Ranking mutations in a minibinder against an RND transporter

The target is an RND transporter from Pseudomonadota, possibly a single domain of it.

Target sequence: MKTLALTLSLLLAGGHALAQSQTNDHDSHHASPAASETTEAEVRKVDKAAKKITLKHGEIKNLDMPPMTMVFQVKDAALLDQVQAGDKVRFTADKINGAYIVLTIESMKN

Starting binder sequence: SFEVMRLARELERELRGNPSAKRFVMWMVRQLIQDLPASTTIRAIRTLIQIAKYKKQGKDKEAKRLLEREMKKSSDKVAMILESGYTIIMW

None of these binders has been made or tested; their structures and the effects on binding are all predictions.

The first candidate carries R30→M in helix 2 of the binder, where the arginine forms a salt bridge with target D64. It ranks about level with the starting sequence, which remains the working design. The mutant cannot be placed reliably on the target, so its contacts are unknown, but the tie suggests that this salt bridge contributes little.

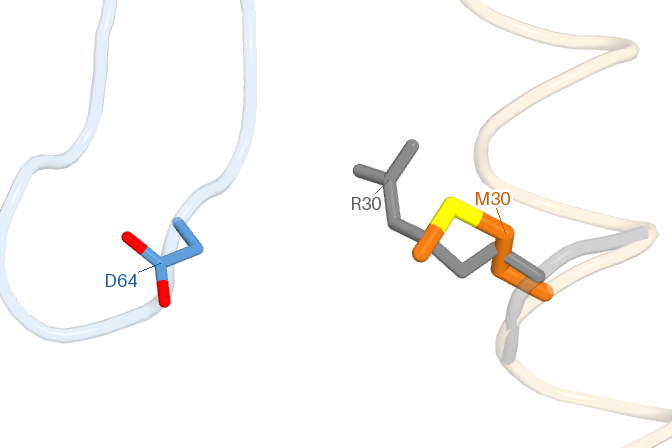
R30→M beside target D64, with the old side chain in gray, the new one in orange and the target in blue. The close-ups each come from a single predicted structure, whose polar contacts are dashed; the discussion ignores those that don't recur across predictions.

W91→E changes the binder's C-terminal residue, a loop tryptophan lying against target R44 and K56. The candidate ranks higher and becomes the working design. The glutamate has no consistent partner in this model, so direct contacts do not explain the gain, though a negative charge plausibly suits such a positive patch.

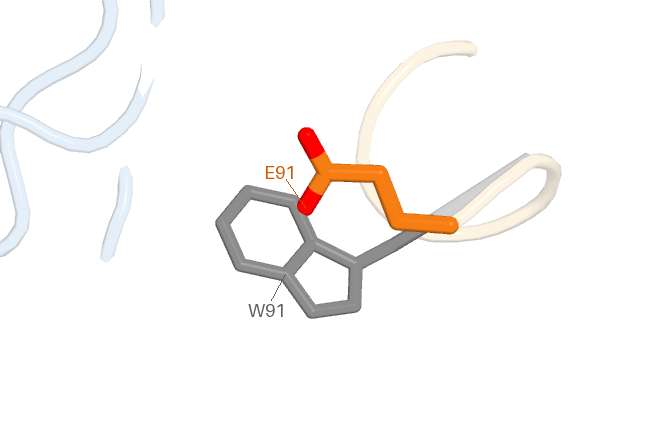
W91→E, with the old binder laid onto the new pose and no target residue near enough to draw.

In helix 2, W27→Q replaces a tryptophan that, in the starting model, rests against target M65, P66, M68, M70 and Y100. The result is a poorer predicted binder and is set aside. No dependable pose emerges for it. Glutamine probably cannot cover this largely nonpolar surface as the broad indole ring does.

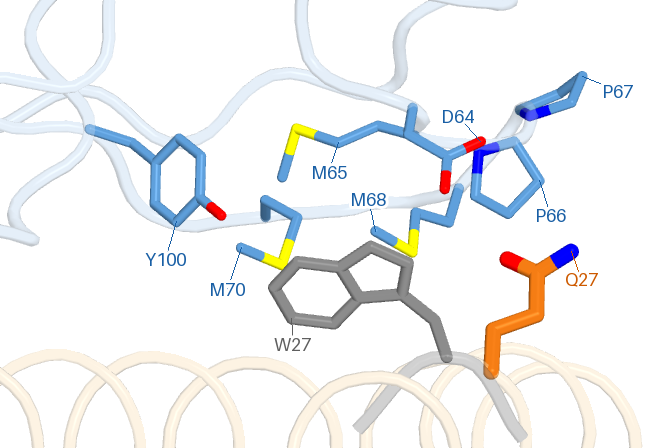
W27→Q, laid onto the earlier pose, with target residues D64 to M68, M70 and Y100.

S84→A removes a hydroxyl from helix 5, where the serine touches target M70 and hydrogen-bonds to the backbone of target V71. This candidate is far inferior by the score and is dropped. Its placement is uncertain, but alanine's side chain cannot make that hydrogen bond. The bond may be what fixes the helix against the target's strand.

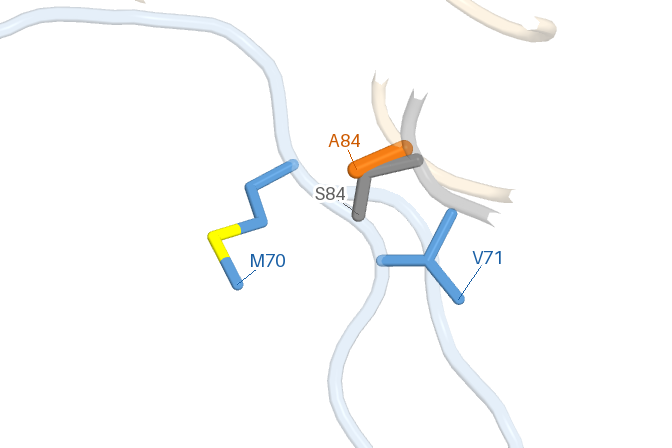
S84→A with target M70 and V71.

F24→A shortens a helix 2 residue whose ring contacts target M70 in the working design. The candidate ranks far higher, and the mutation is carried forward. The alanine sits against target M68, and the binder shifts its pose. Binder D35 gains a salt bridge to target K95, while binder W27 and M80 reach target D64 and F72, respectively. Binder R23 loses its hydrogen bond to the backbone of target P67, W27 leaves target M70, and binder K77 is no longer near the like charge of target K95. The bulky ring may have been holding the binder out of a better fit.

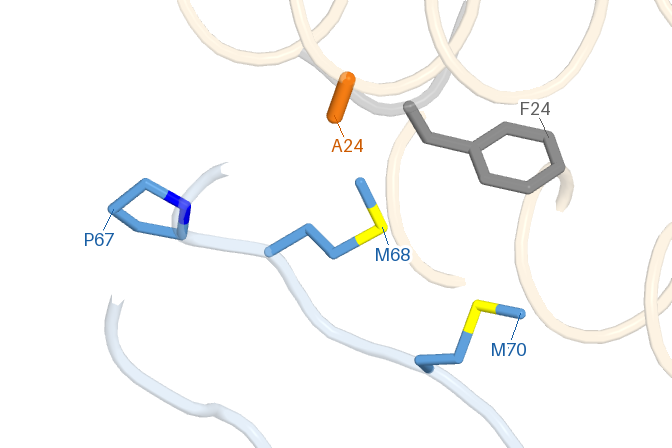
F24→A with target P67, M68 and M70.

E91→L alters the binder's terminal glutamate, which in the shifted pose forms a salt bridge with target R44 and a hydrogen bond with target T69. The mutant is expected to be a much weaker binder, so E91 stays. Leucine only grazes T69. Since glutamate outranks both tryptophan and leucine here, the site appears to favor complementary charge over hydrophobic bulk.

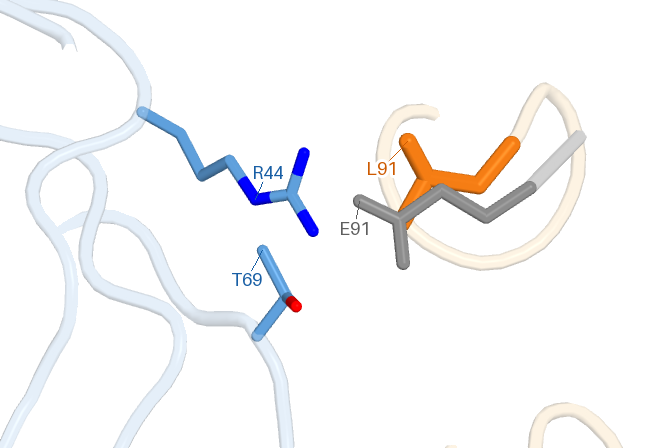
E91→L with target R44 and T69.

M80→Y puts an aromatic ring into helix 5, where the methionine nestles among target K52, V71, F72 and Q73. It ranks far lower and is discarded. Tyrosine keeps K52 and Q73 but loses the nonpolar V71 and F72, and binder W27 parts from target D64. A flexible methionine can probably follow this surface in a way that a rigid ring cannot.

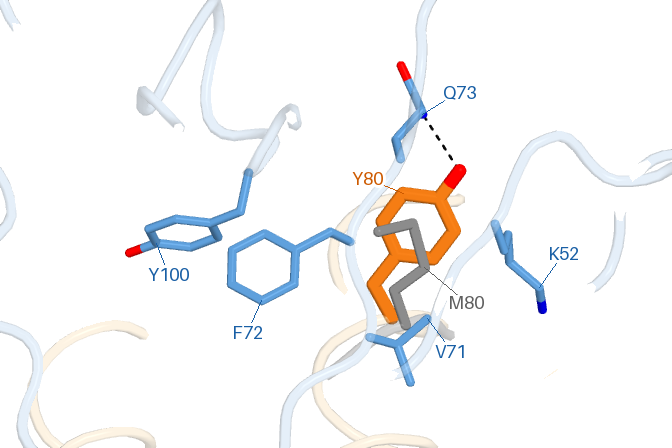
M80→Y with target K52, V71, F72, Q73 and Y100.

Further along helix 5, I88→L swaps an isoleucine touching target M68 and T69 for its isomer. The candidate is inferior by the score, and I88 is retained. Leucine meets the same target residues, so the contacts do not account for the drop. Its different branching may fit the space less comfortably.

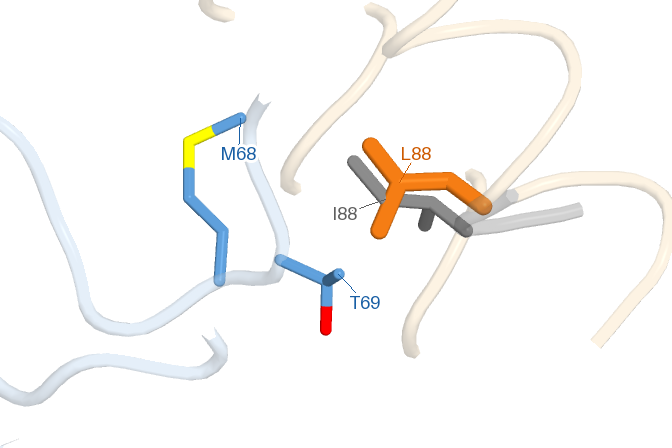
I88→L with target M68 and T69.

L36→Y changes a binder loop residue that has no regular contact with the target. This is a better predicted binder, and it takes over as the working design. The tyrosine brushes target G98. Binder Q31 gains a hydrogen bond to target K95, and binder K77 trades its contact with G98 for a hydrogen bond to the backbone of target N97. The benefit may come from these small adjustments around the target loop as much as from the tyrosine itself.

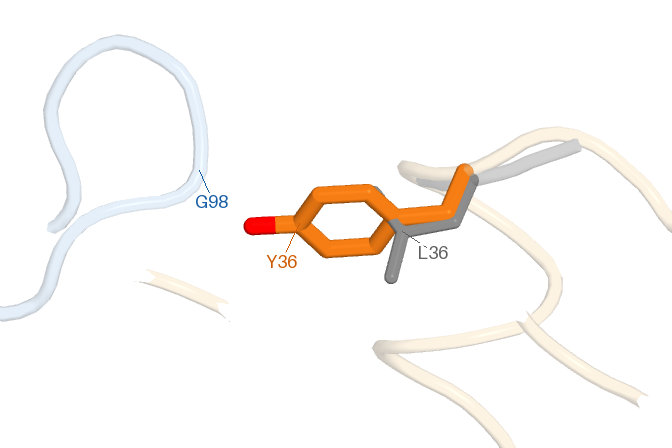
L36→Y with target G98.

K77→E reverses the charge of the helix 5 lysine that bonds to the backbone of target N97 and leans on target A99. The ranking hardly moves, and the working design is unchanged. Glutamate lies against target G98 and A99. The hydrogen bond from binder Q31 to target K95 disappears, as does a salt bridge from binder E83 to target K45, which suggests that neither is essential.

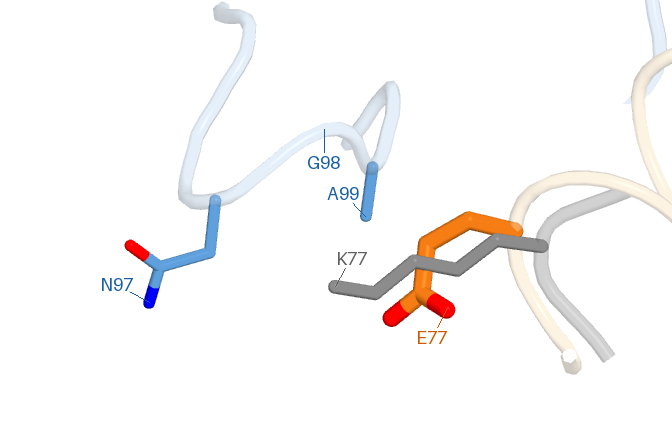
K77→E with target N97, G98 and A99.

M5→E introduces a charge in helix 1, at a methionine with no lasting target contact. The candidate is about equal by the score and is not adopted. Glutamate does not engage the target either, as would be expected of a position outside the interface.

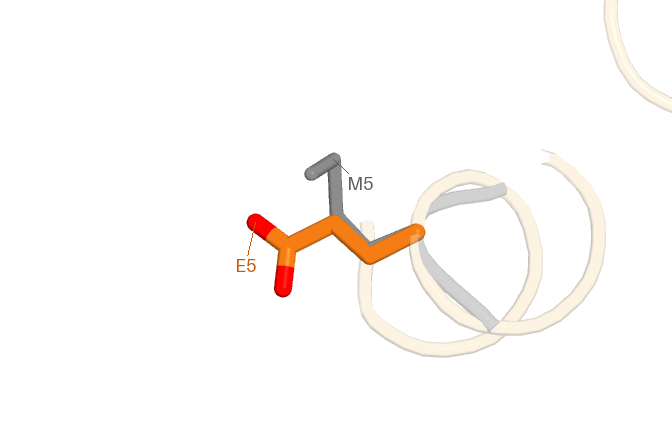
M5→E, with no target residue close enough to be drawn.

E83→P replaces the helix 5 glutamate that pairs with target K45 and touches target V71. A much poorer predicted binder results, and E83 stays. Proline holds no contact with the target, and the pose shifts: binder W27 loses its packing against target D64, while binder Q31 and K77 lose their hydrogen bonds to target K95 and N97. Proline lacks the backbone amide hydrogen that a helix relies on, so distortion of helix 5 is a likely cause.

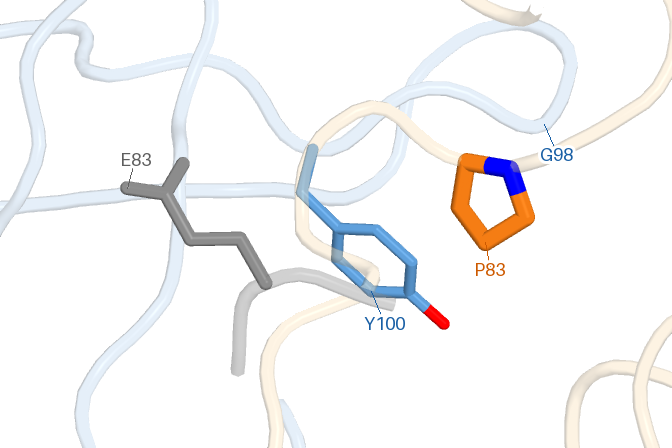
E83→P, with the old binder laid onto the new pose and target G98 and Y100 drawn.

Q31→R lengthens the helix 2 residue that hydrogen-bonds to target K95 and gives it a positive charge. It ranks about the same, so glutamine is kept. Arginine makes only glancing contact with target K95 and Y100. Here too, the hydrogen bond seems dispensable.

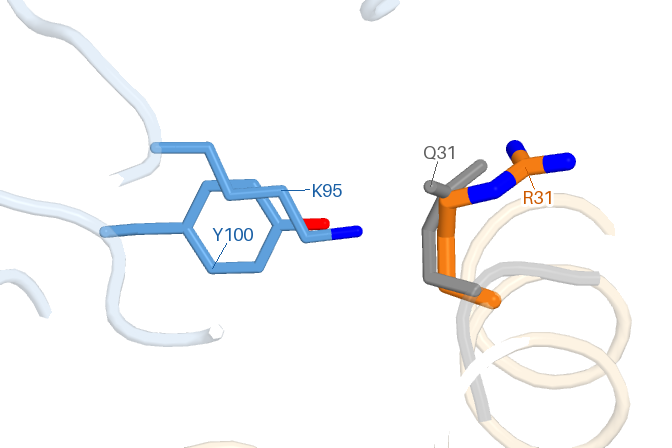
Q31→R with target K95 and Y100.

I88→S puts a small polar residue where the binder's isoleucine now contacts target M68. Predicted binding is about unchanged, and the mutation is not carried forward. Serine hydrogen-bonds to the backbone of target T69. Binder W27 picks up target M70, binder E91 settles against T69, and binder K77 moves from target A99 to G98, while the links from binder Q31 and E83 to target lysines lapse. These gains and losses may cancel, whereas leucine at this position offered no new bond in compensation.

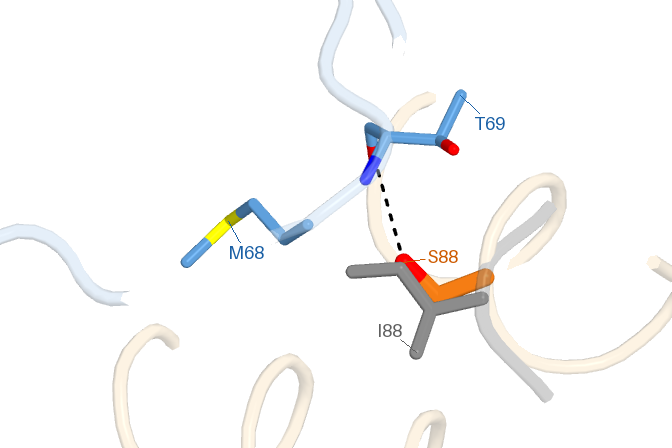
I88→S with target M68 and T69.

K77→I places a branched nonpolar residue at the binder lysine that contacts target N97 and A99. The candidate is neither superior nor inferior by the score, and the lysine remains. Isoleucine sits against target G98 and A99 without the hydrogen bond to N97, so modest packing apparently serves about as well.

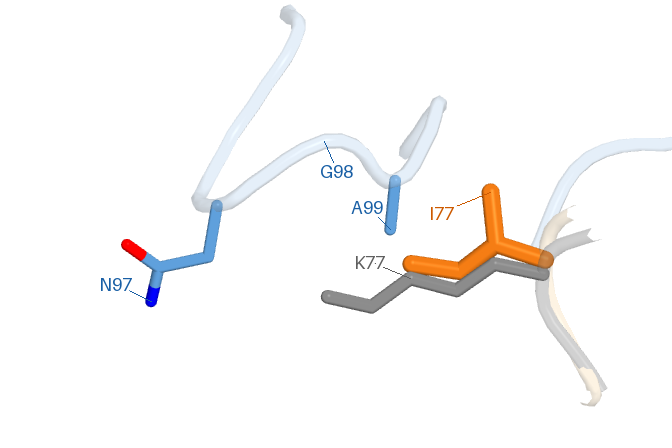
K77→I with target N97, G98 and A99.

K77→R keeps the positive charge of the same lysine, beside target N97 and A99. It ranks alongside the working design and does not replace it. Arginine preserves the backbone hydrogen bond and stretches along target N97, G98 and A99. Binder E91 gains packing against target T69, and binder E83 loses its salt bridge to target K45. With acidic, nonpolar and basic residues faring alike, position 77 appears tolerant.

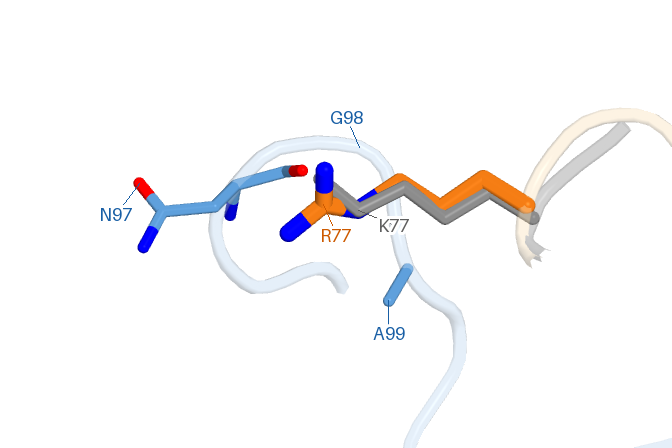
K77→R with target N97, G98 and A99.

W27→I substitutes a smaller hydrophobic residue for the binder tryptophan, which now hydrogen-bonds to the backbone of target D64 and lies against D64, M65, P66, M68 and Y100. The candidate ranks much lower and is rejected. Isoleucine reaches only P66, and binder I88 loses touch with target M68. Hydrophobic character alone seems insufficient without the ring's reach and its hydrogen bond donor.

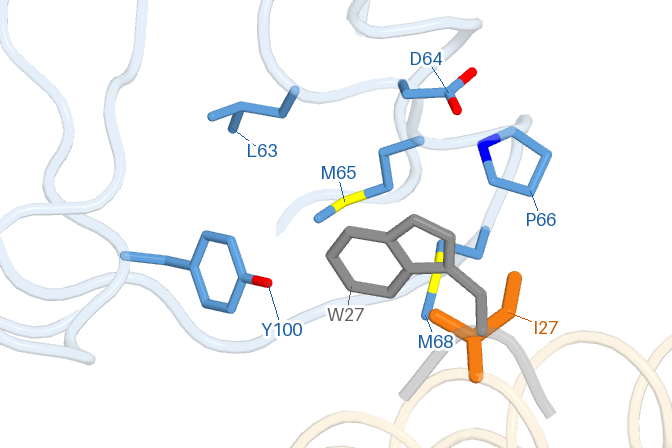
W27→I with target L63, D64, M65, P66, M68 and Y100.

T87→L changes a helix 5 threonine that rests on target T69. The mutant is expected to be a stronger binder and becomes the working design. Leucine also contacts T69. Elsewhere, binder D35 reaches target G98 and binder D76 forms a salt bridge with target K52, while binder E83 gives up target K45. The larger nonpolar side chain may fill the space over the target strand better and subtly reseat the helix.

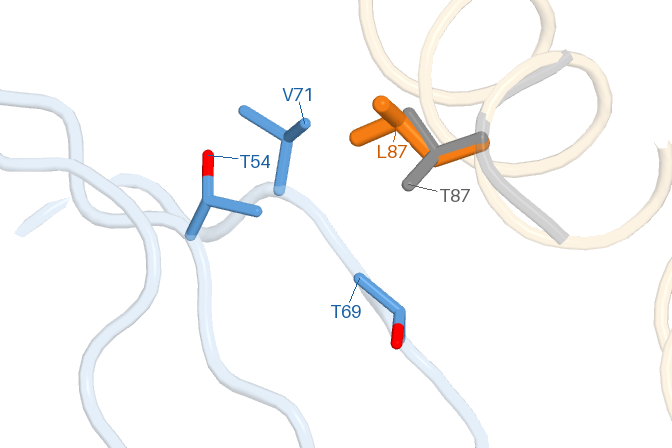
T87→L with target T54, T69 and V71.

W27→H puts a smaller ring in place of the binder tryptophan that bonds to the backbone of target D64 and covers D64, M65, P66, M68 and Y100. It is inferior by the score, so W27 stays. Histidine keeps the hydrogen bond and the contacts with M65, P66 and M68, but no longer presses against D64 or Y100. Together with glutamine and isoleucine, it suggests that this site favors the full breadth of the indole.

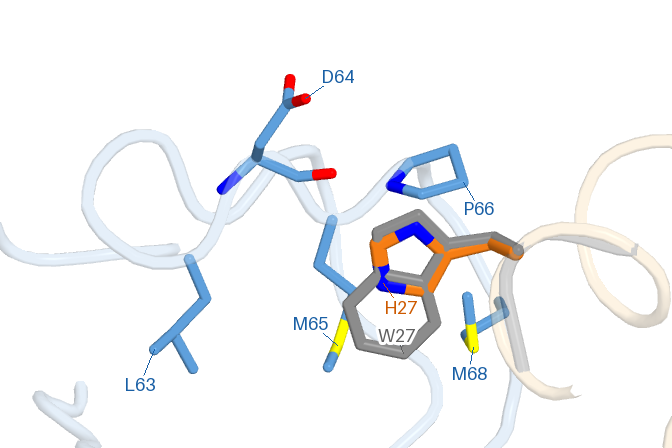
W27→H, with the old binder laid onto the new pose and target L63, D64, M65, P66 and M68 drawn.

The best design overall carries F24→A + L36→Y + T87→L + W91→E. It ranks far higher than the starting binder, and its interface is predicted with confidence.

Final binder sequence: SFEVMRLARELERELRGNPSAKRAVMWMVRQLIQDYPASTTIRAIRTLIQIAKYKKQGKDKEAKRLLEREMKKSSDKVAMILESGYLIIME

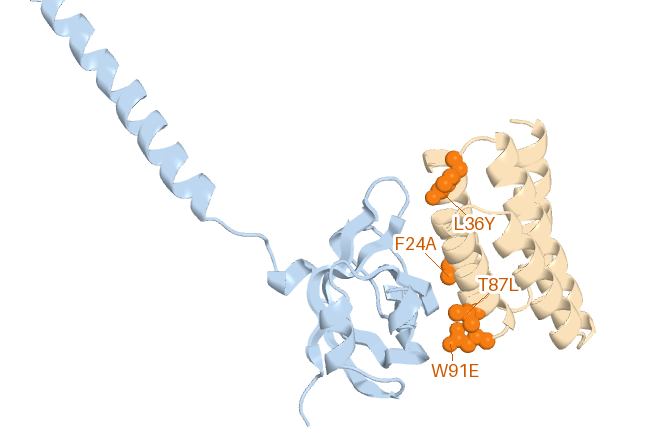
The final complex, with the target in pale blue, the binder in pale orange and the side chains that differ from the start as orange spheres.

The predictions favor a binder that meets this target with helices 2 and 5. On helix 2, they favor tryptophan at 27, spanning target M65, P66, M68 and Y100 while bonding to the backbone of D64, and a small residue at 24 beside target M68. On helix 5, they favor a flexible methionine at 80 over target V71 and F72, serine at 84 to bond with the backbone of V71, and leucine at 87 against target T69. Isoleucine and serine serve about equally at 88.

At the edges, the preferred binder residues are glutamate at 91, which pairs with target R44 and K56 in the final model, and tyrosine at 36, which there hydrogen-bonds to the backbone of target G98. Binder positions 5, 30, 31 and 77 are largely indifferent to the mutations tried. The predictions argue against a smaller residue at 27, a bulky ring at 24 or 80, proline at 83, loss of the hydroxyl at 84, leucine at 88 and a hydrophobic residue at 91.